Student: The target is an ABM domain-containing protein: MILINVKYKVRPEFADTFLQEVSWFTEATRAEEGNIFFDWFRDPENANEYLLIEAFQDDADVAHVESEHFKRACDEMPKYLLETPEIINTKIPGKTEWDRMAEFRVEEN

The starting minibinder is: SLNEPPPPYIIERLMKLMEDYLKDYPELSEEQKKEALRIFRFLLENGYVELYQVYGVMKQIIAEVKGNQ

Co-folded model of the target and the binder:
């Protein structure tokens, strides 16, 4: 798994519309064969701050970087942002999915 | 220290990506395009480029070769 965490500080004028504005990028990335997940989360304390958590199969990040939607994102994303996003890119060879946190087990209905 | 360089087959895929990207810059001379490709290959082979940096690095190289008119 290639696990990537990206922090976005969105300009206040775009804070409420940002996910709609970039839905083309989200949908195209989720359609990649090698994408495991591509999930946006909004900071509950800072309404203009978003976290993107994304994962790809081992070696599938090259196909993502080669894509037209990634090229378009590189050109268009900065206009929405207050600063260059913070990123942590991690390789976890052989991991393919989320684990479950047994310590917080939820009973099935 | 930097991460190890990508495997040679990945470097060649990224070199093709740079060749295609340079088509968006018809104002560059053939000499400037060749210089941009040499710089990009050097950075890839020496592990100075993470995959997420690829377009940022390409843009910086193009700006530098344009400034060397």
């Amino acid at each position: 798994m290639i696990l990537i965490n990206v922090k976005y500080k969105v300009r206040p004028e775009f804070a409420d519309t940002f996910l709609q504005e970039v839905s083309w990028f989200t949908e195209a990335t989720r359609a990649e064969e090698g994408n495991i997940f591509f999930d946006w989360f909004r900071d509950p304390e800072n309404a203009n701050e978003y976290l993107l958590i994304e994962a790809f199969q081992d070696d599938a990040d090259v196909a993502h970087v080669e894509s037209e939607h990634f090229k378009r994102a590189c050109d268009e994303m900065p206009k929405y942002l207050l600063e260059t996003p913070e990123i942590i890119n991690t390789k976890i060879p052989g991991k393919t999915e989320w684990d479950r946190m047994a310590e917080f087990r939820v009973e099935e209905n | 220290s930097l991460n190890e360089p990508p495997p040679p087959y990945i470097i060649e895929r990224l070199m093709k990506l740079m060749e295609d990207y340079l088509k968006d810059y018809p104002e560059l001379s053939e000499e400037q395009k060749k210089e941009a490709l040499r710089i990009f290959r050097f950075l890839l082979e020496n592990g100075y480029v993470e995959l997420y940096q690829v377009y940022g690095v390409m843009k910086q190289i193009i700006a530098e070769v344009k400034g060397n008119q």

Tutor: Every structure and outcome here is computed, with each design judged at its predicted interface rather than measured.

Student: What does R13Q do to the binder?

Tutor: R13, in the binder's first helix, forms a salt bridge with target E66. The mutant scores far below the starting design, and no reliable binding arrangement emerges. Glutamine is shorter and uncharged, so the lost charge pairing is the likely cause.

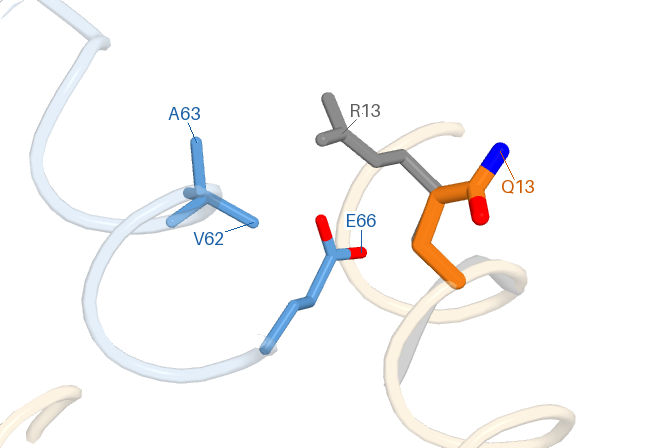
R13Q laid onto the earlier pose near target V62, A63 and E66, with the old side chain gray, the new one orange and target residues blue. Only one of the repeated predictions is pictured each time, with dashes for its possible hydrogen bonds; the text counts only contacts that most of the models share.

Student: And E31K, in the second helix?

Tutor: E31 has no lasting contact with the target. The mutant scores level with the start, which remains the working design. Lysine makes no contact either, which probably explains why reversing the charge matters so little.

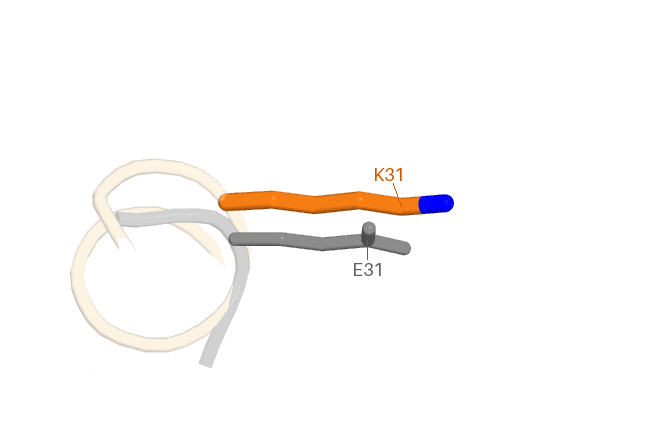
E31K, with no target residue close enough to draw.

Student: What about Y55A?

Tutor: Y55, in the third helix, rests against target F70, K71 and C74. This change is computed to be highly unfavorable, leaving the binder's placement uncertain. A methyl group presumably cannot cover the surface that the ring does.

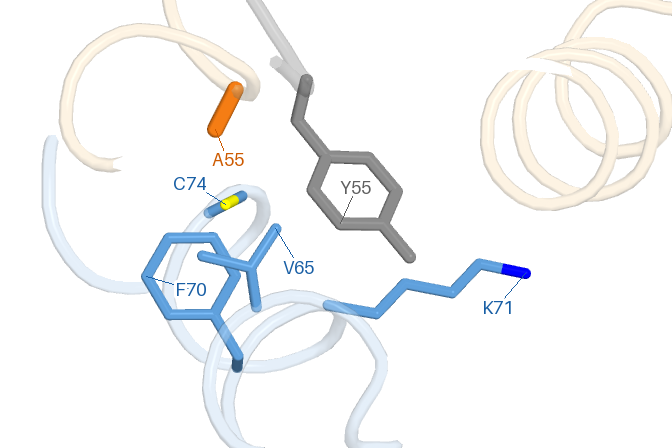
Y55A beside target V65, F70, K71 and C74.

Student: Suppose we try E50G/Y55F?

Tutor: E50 lies in the loop before the third helix, without a persistent partner, while Y55 has the ring contacts just described. The pair scores far below the working design and yields no dependable complex. Glycine may loosen the loop, or the tyrosine hydroxyl may matter; this mutant cannot separate the two.

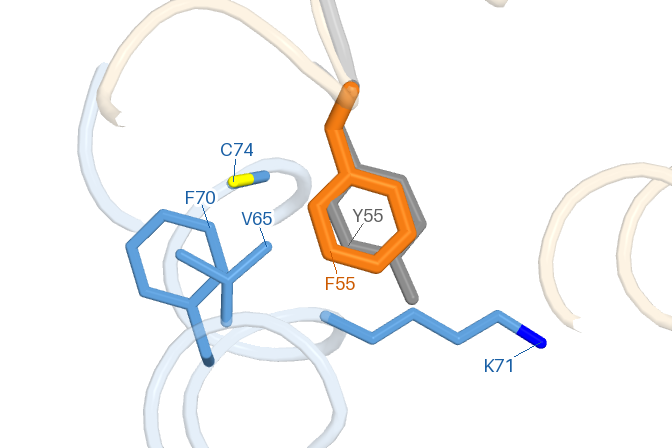
Y55F laid onto the earlier pose near target V65, F70, K71 and C74.

Student: How does Y9E/L17N/D20K/L28V fare?

Tutor: In the first helix, Y9 grazes target D59 and L17 leans on target E66. Neither D20 nor the loop residue L28 engages the target. Together the changes are computed to be very unfavorable, with no convincing docking. Trading leucine's nonpolar contact for polar asparagine is a plausible cause, though it isn't tested alone.

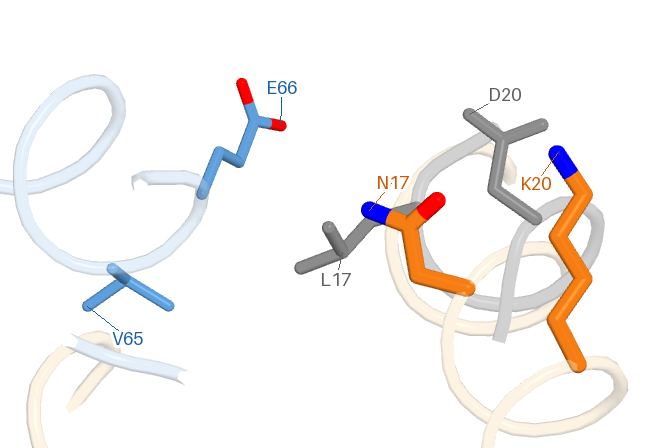
L17N and D20K near target V65 and E66.

Student: What happens with E64K?

Tutor: The binder's E64 is in the third helix, clear of the target. The score is essentially unchanged, so the working design stays. Lysine also finds no partner, suggesting the interface is indifferent to this charge.

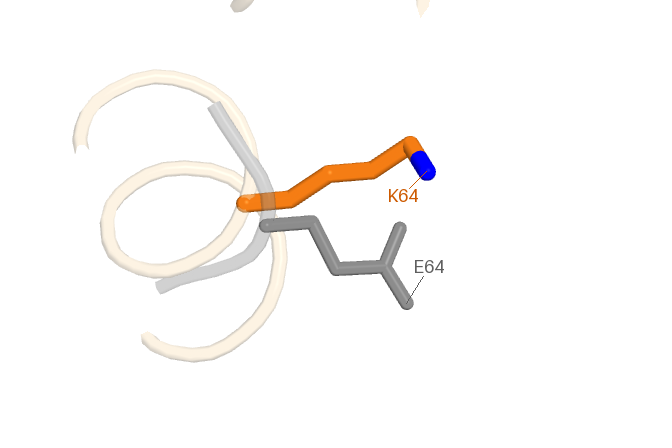
E64K, with no target residue nearby to show.

Student: And I10R/R13M/Y21F/Y55K?

Tutor: I10 touches target V62, R13 pairs with target E66, Y21 lies against target K71, and Y55 covers the patch around target F70. This mutant scores far below the working design, with no trustworthy placement. It removes a salt bridge and puts charges at nonpolar contacts, so several changes could be responsible.

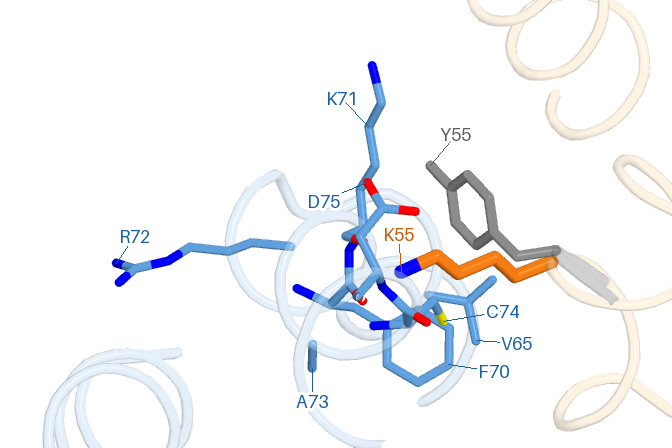
Y55K laid onto the earlier pose near target F70, K71, C74 and D75.

Student: What about I10R/Y21F/Y52W/Y55L?

Tutor: I10, Y21 and Y55 have those same partners, and Y52, in the loop, sits against target I87. The combination is computed to be strongly unfavorable, and the bound arrangement is unresolved. Keeping R13 and a nonpolar residue at 55 is evidently not enough. Arginine beside target V62 or the missing ring at 55 may be to blame.

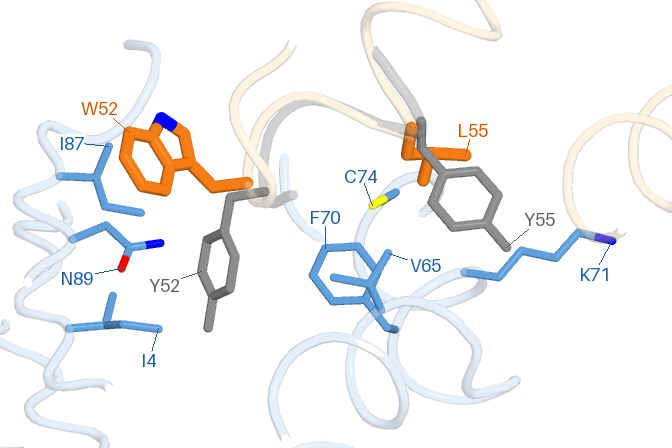
Y52W and Y55L laid onto the earlier pose near target I4, F70, C74 and I87.

Student: What does L51R do?

Tutor: L51, in the same loop, nestles against target D61, V62 and V65. Arginine here scores far below leucine, and the prediction cannot settle on a complex. Although D61 offers an opposite charge, the two valines probably call for a compact nonpolar neighbor.

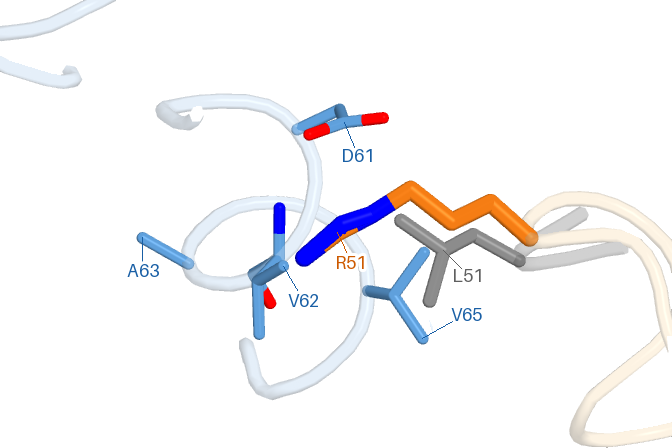
L51R laid onto the earlier pose near target D61, V62, A63 and V65.

Student: And R13Y/L17A/L51K/Y52R?

Tutor: R13 and L17 both meet target E66, L51 meets the valine patch, and Y52 meets target I87. The set is computed to be very unfavorable, without a credible binding position. Losing the salt bridge and charging position 51 both echo earlier single changes, but their shares here are unknown.

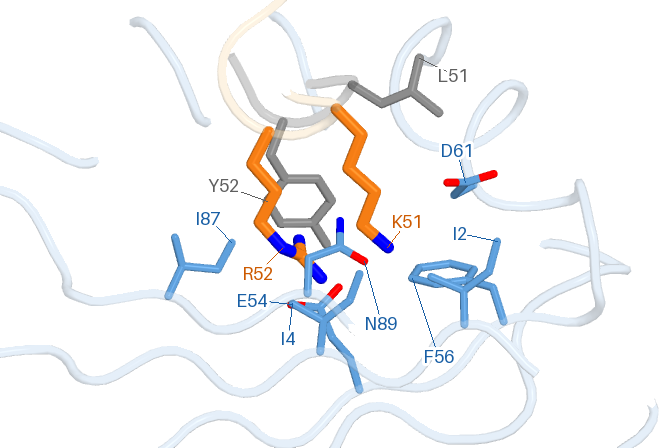
Y52R and L51K laid onto the earlier pose near target I4, F56, D61 and I87.

Student: How about Y25F/Y52F?

Tutor: Y25, in the loop after the first helix, makes no regular contact, and Y52 touches target I87. This mutant scores above the working design and replaces it. F25 remains off the interface, but F52 now sits among target I4, D61, H64, V65 and F70, a pocket between strand and helices. Shedding the hydroxyl probably lets the ring enter this largely nonpolar space, although F25 could also contribute.

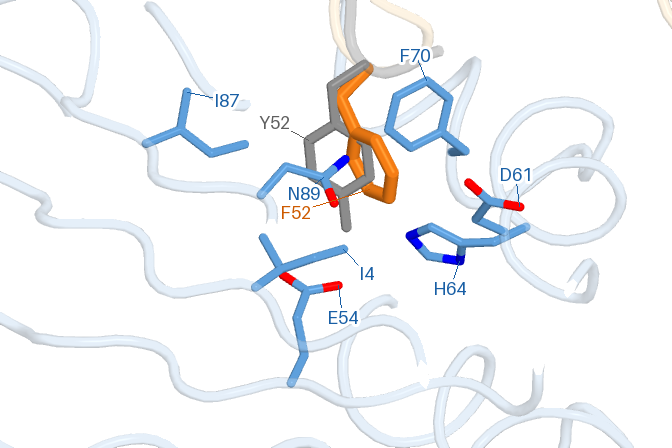
Y52F near target I4, D61, H64, F70 and I87.

Student: What does E50G do by itself?

Tutor: E50 still has no consistent target partner. Even so, the mutant scores far below the working design, and its placement becomes unreliable. The contacts don't explain that; perhaps glycine makes the loop carrying L51 and F52 too flexible. It also means the earlier E50G/Y55F result cannot be pinned on Y55F.

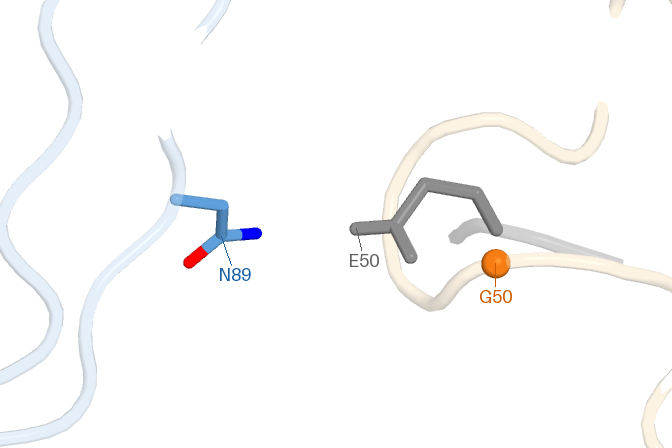
E50G laid onto the earlier pose near target N89.

Student: And R13I/D24Y/V54W/K59W?

Tutor: R13 now touches target V62 as well as pairing with E66. The binder's D24 bridges to target K71, and its V54 contacts target V65. Its K59 pairs with target D75 and hydrogen-bonds to the backbone of target C74. The changes are computed to be heavily unfavorable, giving no dependable pose. Stripping away those salt bridges while adding bulky rings probably spoils both charge matching and fit.

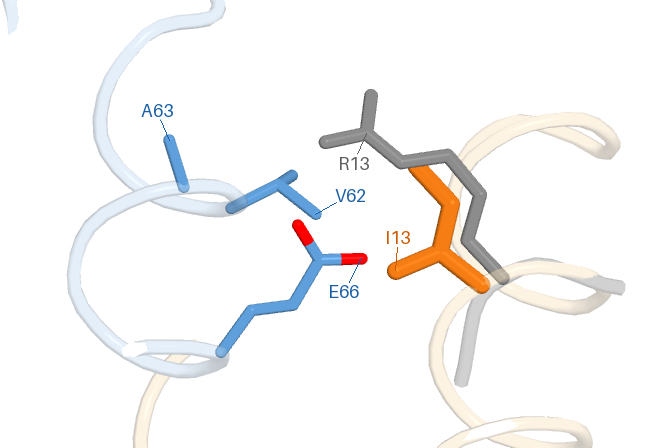
R13I laid onto the earlier pose near target V62, A63 and E66.

Student: What about Y9E/M15V/D20K/K34E?

Tutor: Y9, M15 and D20 are in the first helix and K34 is in the second, none in sustained contact with the target. The mutant scores above the working design, so all four changes carry forward. K20 forms a salt bridge with target E68, while the others stay unengaged. Replacing a negative charge with a positive one near that glutamate is the likeliest benefit, though it isn't isolated. Y9E and D20K also appeared with L17N/L28V, which points suspicion for that earlier drop toward those two companions.

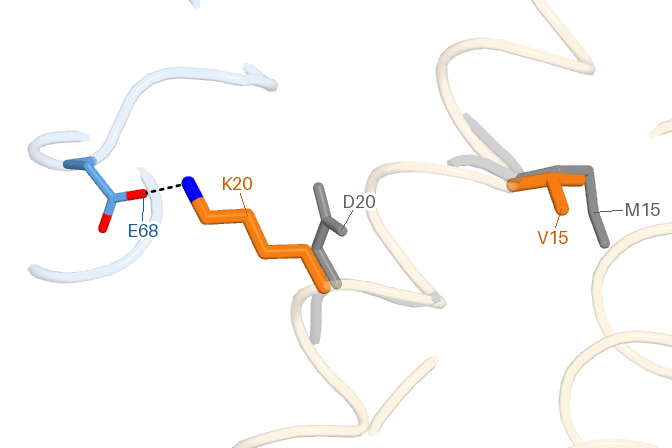
D20K and M15V, with target E68.

Student: What does G56A do?

Tutor: The binder's G56 follows Y55 in the third helix and has no target partner. The change is computed to be favorable and joins the working design. Alanine has no partner either, but elsewhere R13 lies more snugly against target E66. Alanine suits helices better than glycine does, so it may steady the helix presenting V54, Y55 and K59.

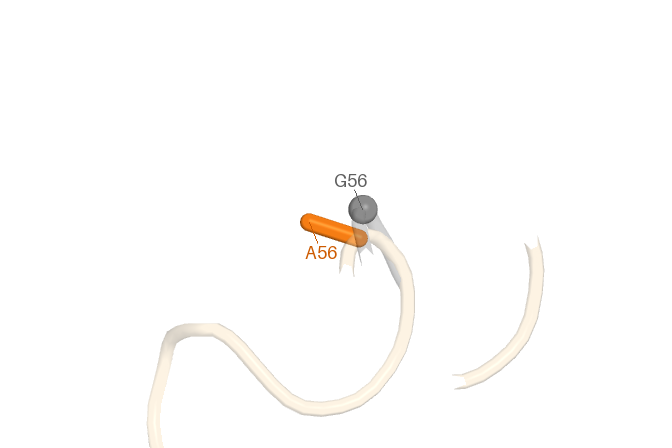
G56A, with no target residue within drawing range.

Student: And F52W?

Tutor: F52 occupies the pocket lined by target I4, D61, H64, V65 and F70. Tryptophan scores far below it. The new ring lies outside, against target I87 and N89, much as the original tyrosine lay against I87. With these neighbors, the larger ring and its polar NH seem harder to accommodate.

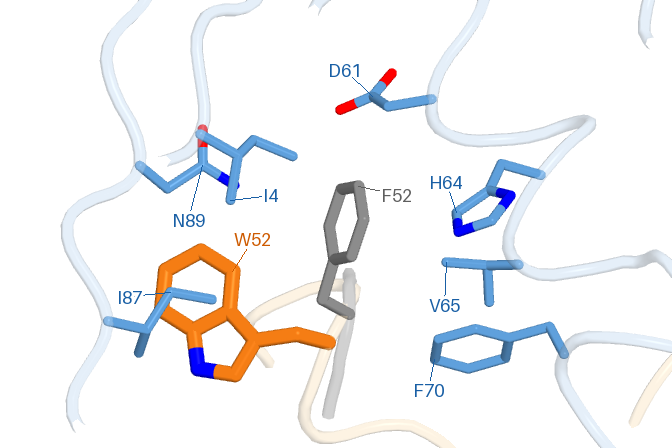
F52W near target I4, H64, F70, I87 and N89.

Student: What about D24E?

Tutor: D24 forms a salt bridge with target K71. The mutant scores about even with the working design, which keeps aspartate. Glutamate makes the same bridge, so the flexible lysine apparently accepts either length.

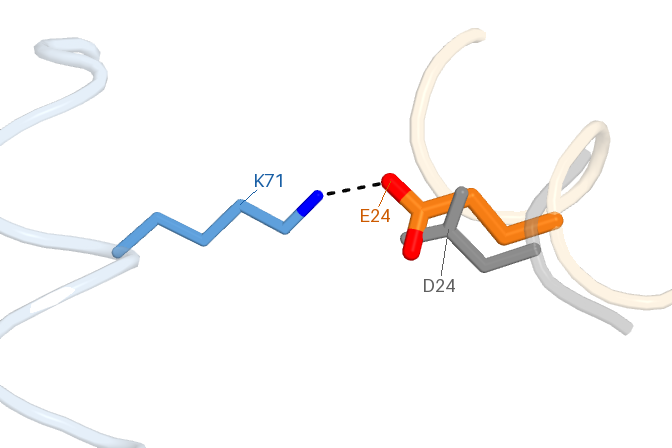
D24E with target K71.

Student: How does L17V/E50H/L51Y/F52W do?

Tutor: L17 touches target E66, and E50 by now hydrogen-bonds to target N89. L51 lies against target D61, V62 and V65, with F52 in its pocket. This mutant scores below the working design. V17 keeps its contact, but H50 only brushes N89. Y51 touches and hydrogen-bonds to D61 while losing the valines. W52 does enter the pocket here, reaching target F56 and also hydrogen-bonding to D61, so size alone doesn't exclude it. The new bonds apparently fail to repay what is lost at 50 and 51.

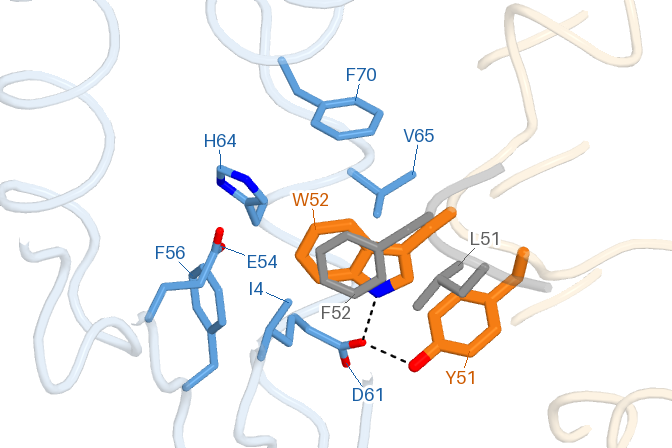
F52W and L51Y near target I4, F56, D61, H64, V65 and F70.

Student: And R13F?

Tutor: R13 lies along target E66 and pairs with its charge. Phenylalanine is computed to be severely unfavorable, with no reliable complex. A ring supplies bulk but no charge, and as with glutamine, the missing salt bridge is the likely reason.

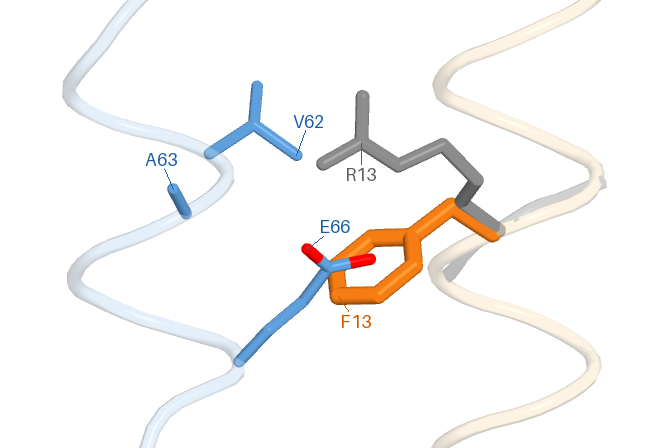
R13F laid onto the earlier pose near target V62, A63 and E66.

Student: Which design comes out best overall?

Tutor: The one carrying Y9E/M15V/D20K/Y25F/K34E/Y52F/G56A. It scores far above the start and has a confidently predicted interface, though whether it really binds is unknown.

Its sequence is: SLNEPPPPEIIERLVKLMEKYLKDFPELSEEQKEEALRIFRFLLENGYVELFQVYAVMKQIIAEVKGNQ

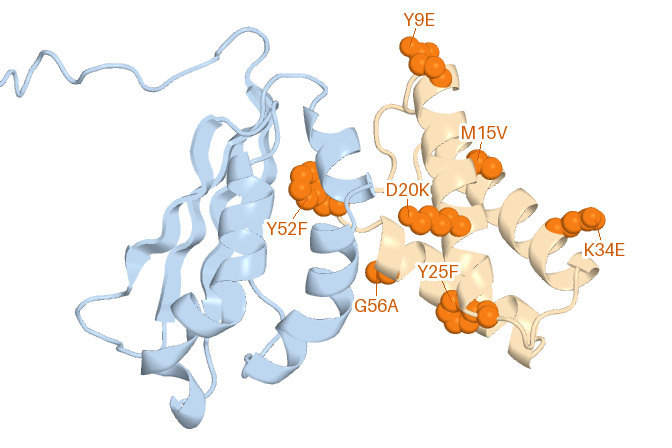
The whole final complex, with the target pale blue, the binder pale orange and side chains that differ from the start as orange spheres.

Student: So what does this target want from a binder?

Tutor: The predictions favor a nonpolar center flanked by matched charges. At the center, they favor leucine at binder position 51 against target V62 and V65, phenylalanine at 52 in the pocket by target I4, H64 and F70, and tyrosine at 55 over target F70, K71 and C74. The binder's I10, L17, Y21 and V54 add packing, though they are only ever changed in groups.

Among the charges, the clearest preference is arginine at 13 facing target E66. The best design also pairs K20 with target E68 and K59 with target D75, and either acidic residue serves at 24 opposite target K71. Glutamate at 50 and alanine at 56 are favored, perhaps for holding the binder's shape, while positions 31 and 64 tolerate a charge reversal.

The predictions argue against an uncharged residue at 13, glycine at 50, a positive charge at 51, tryptophan at 52, and cutting Y55 down to alanine.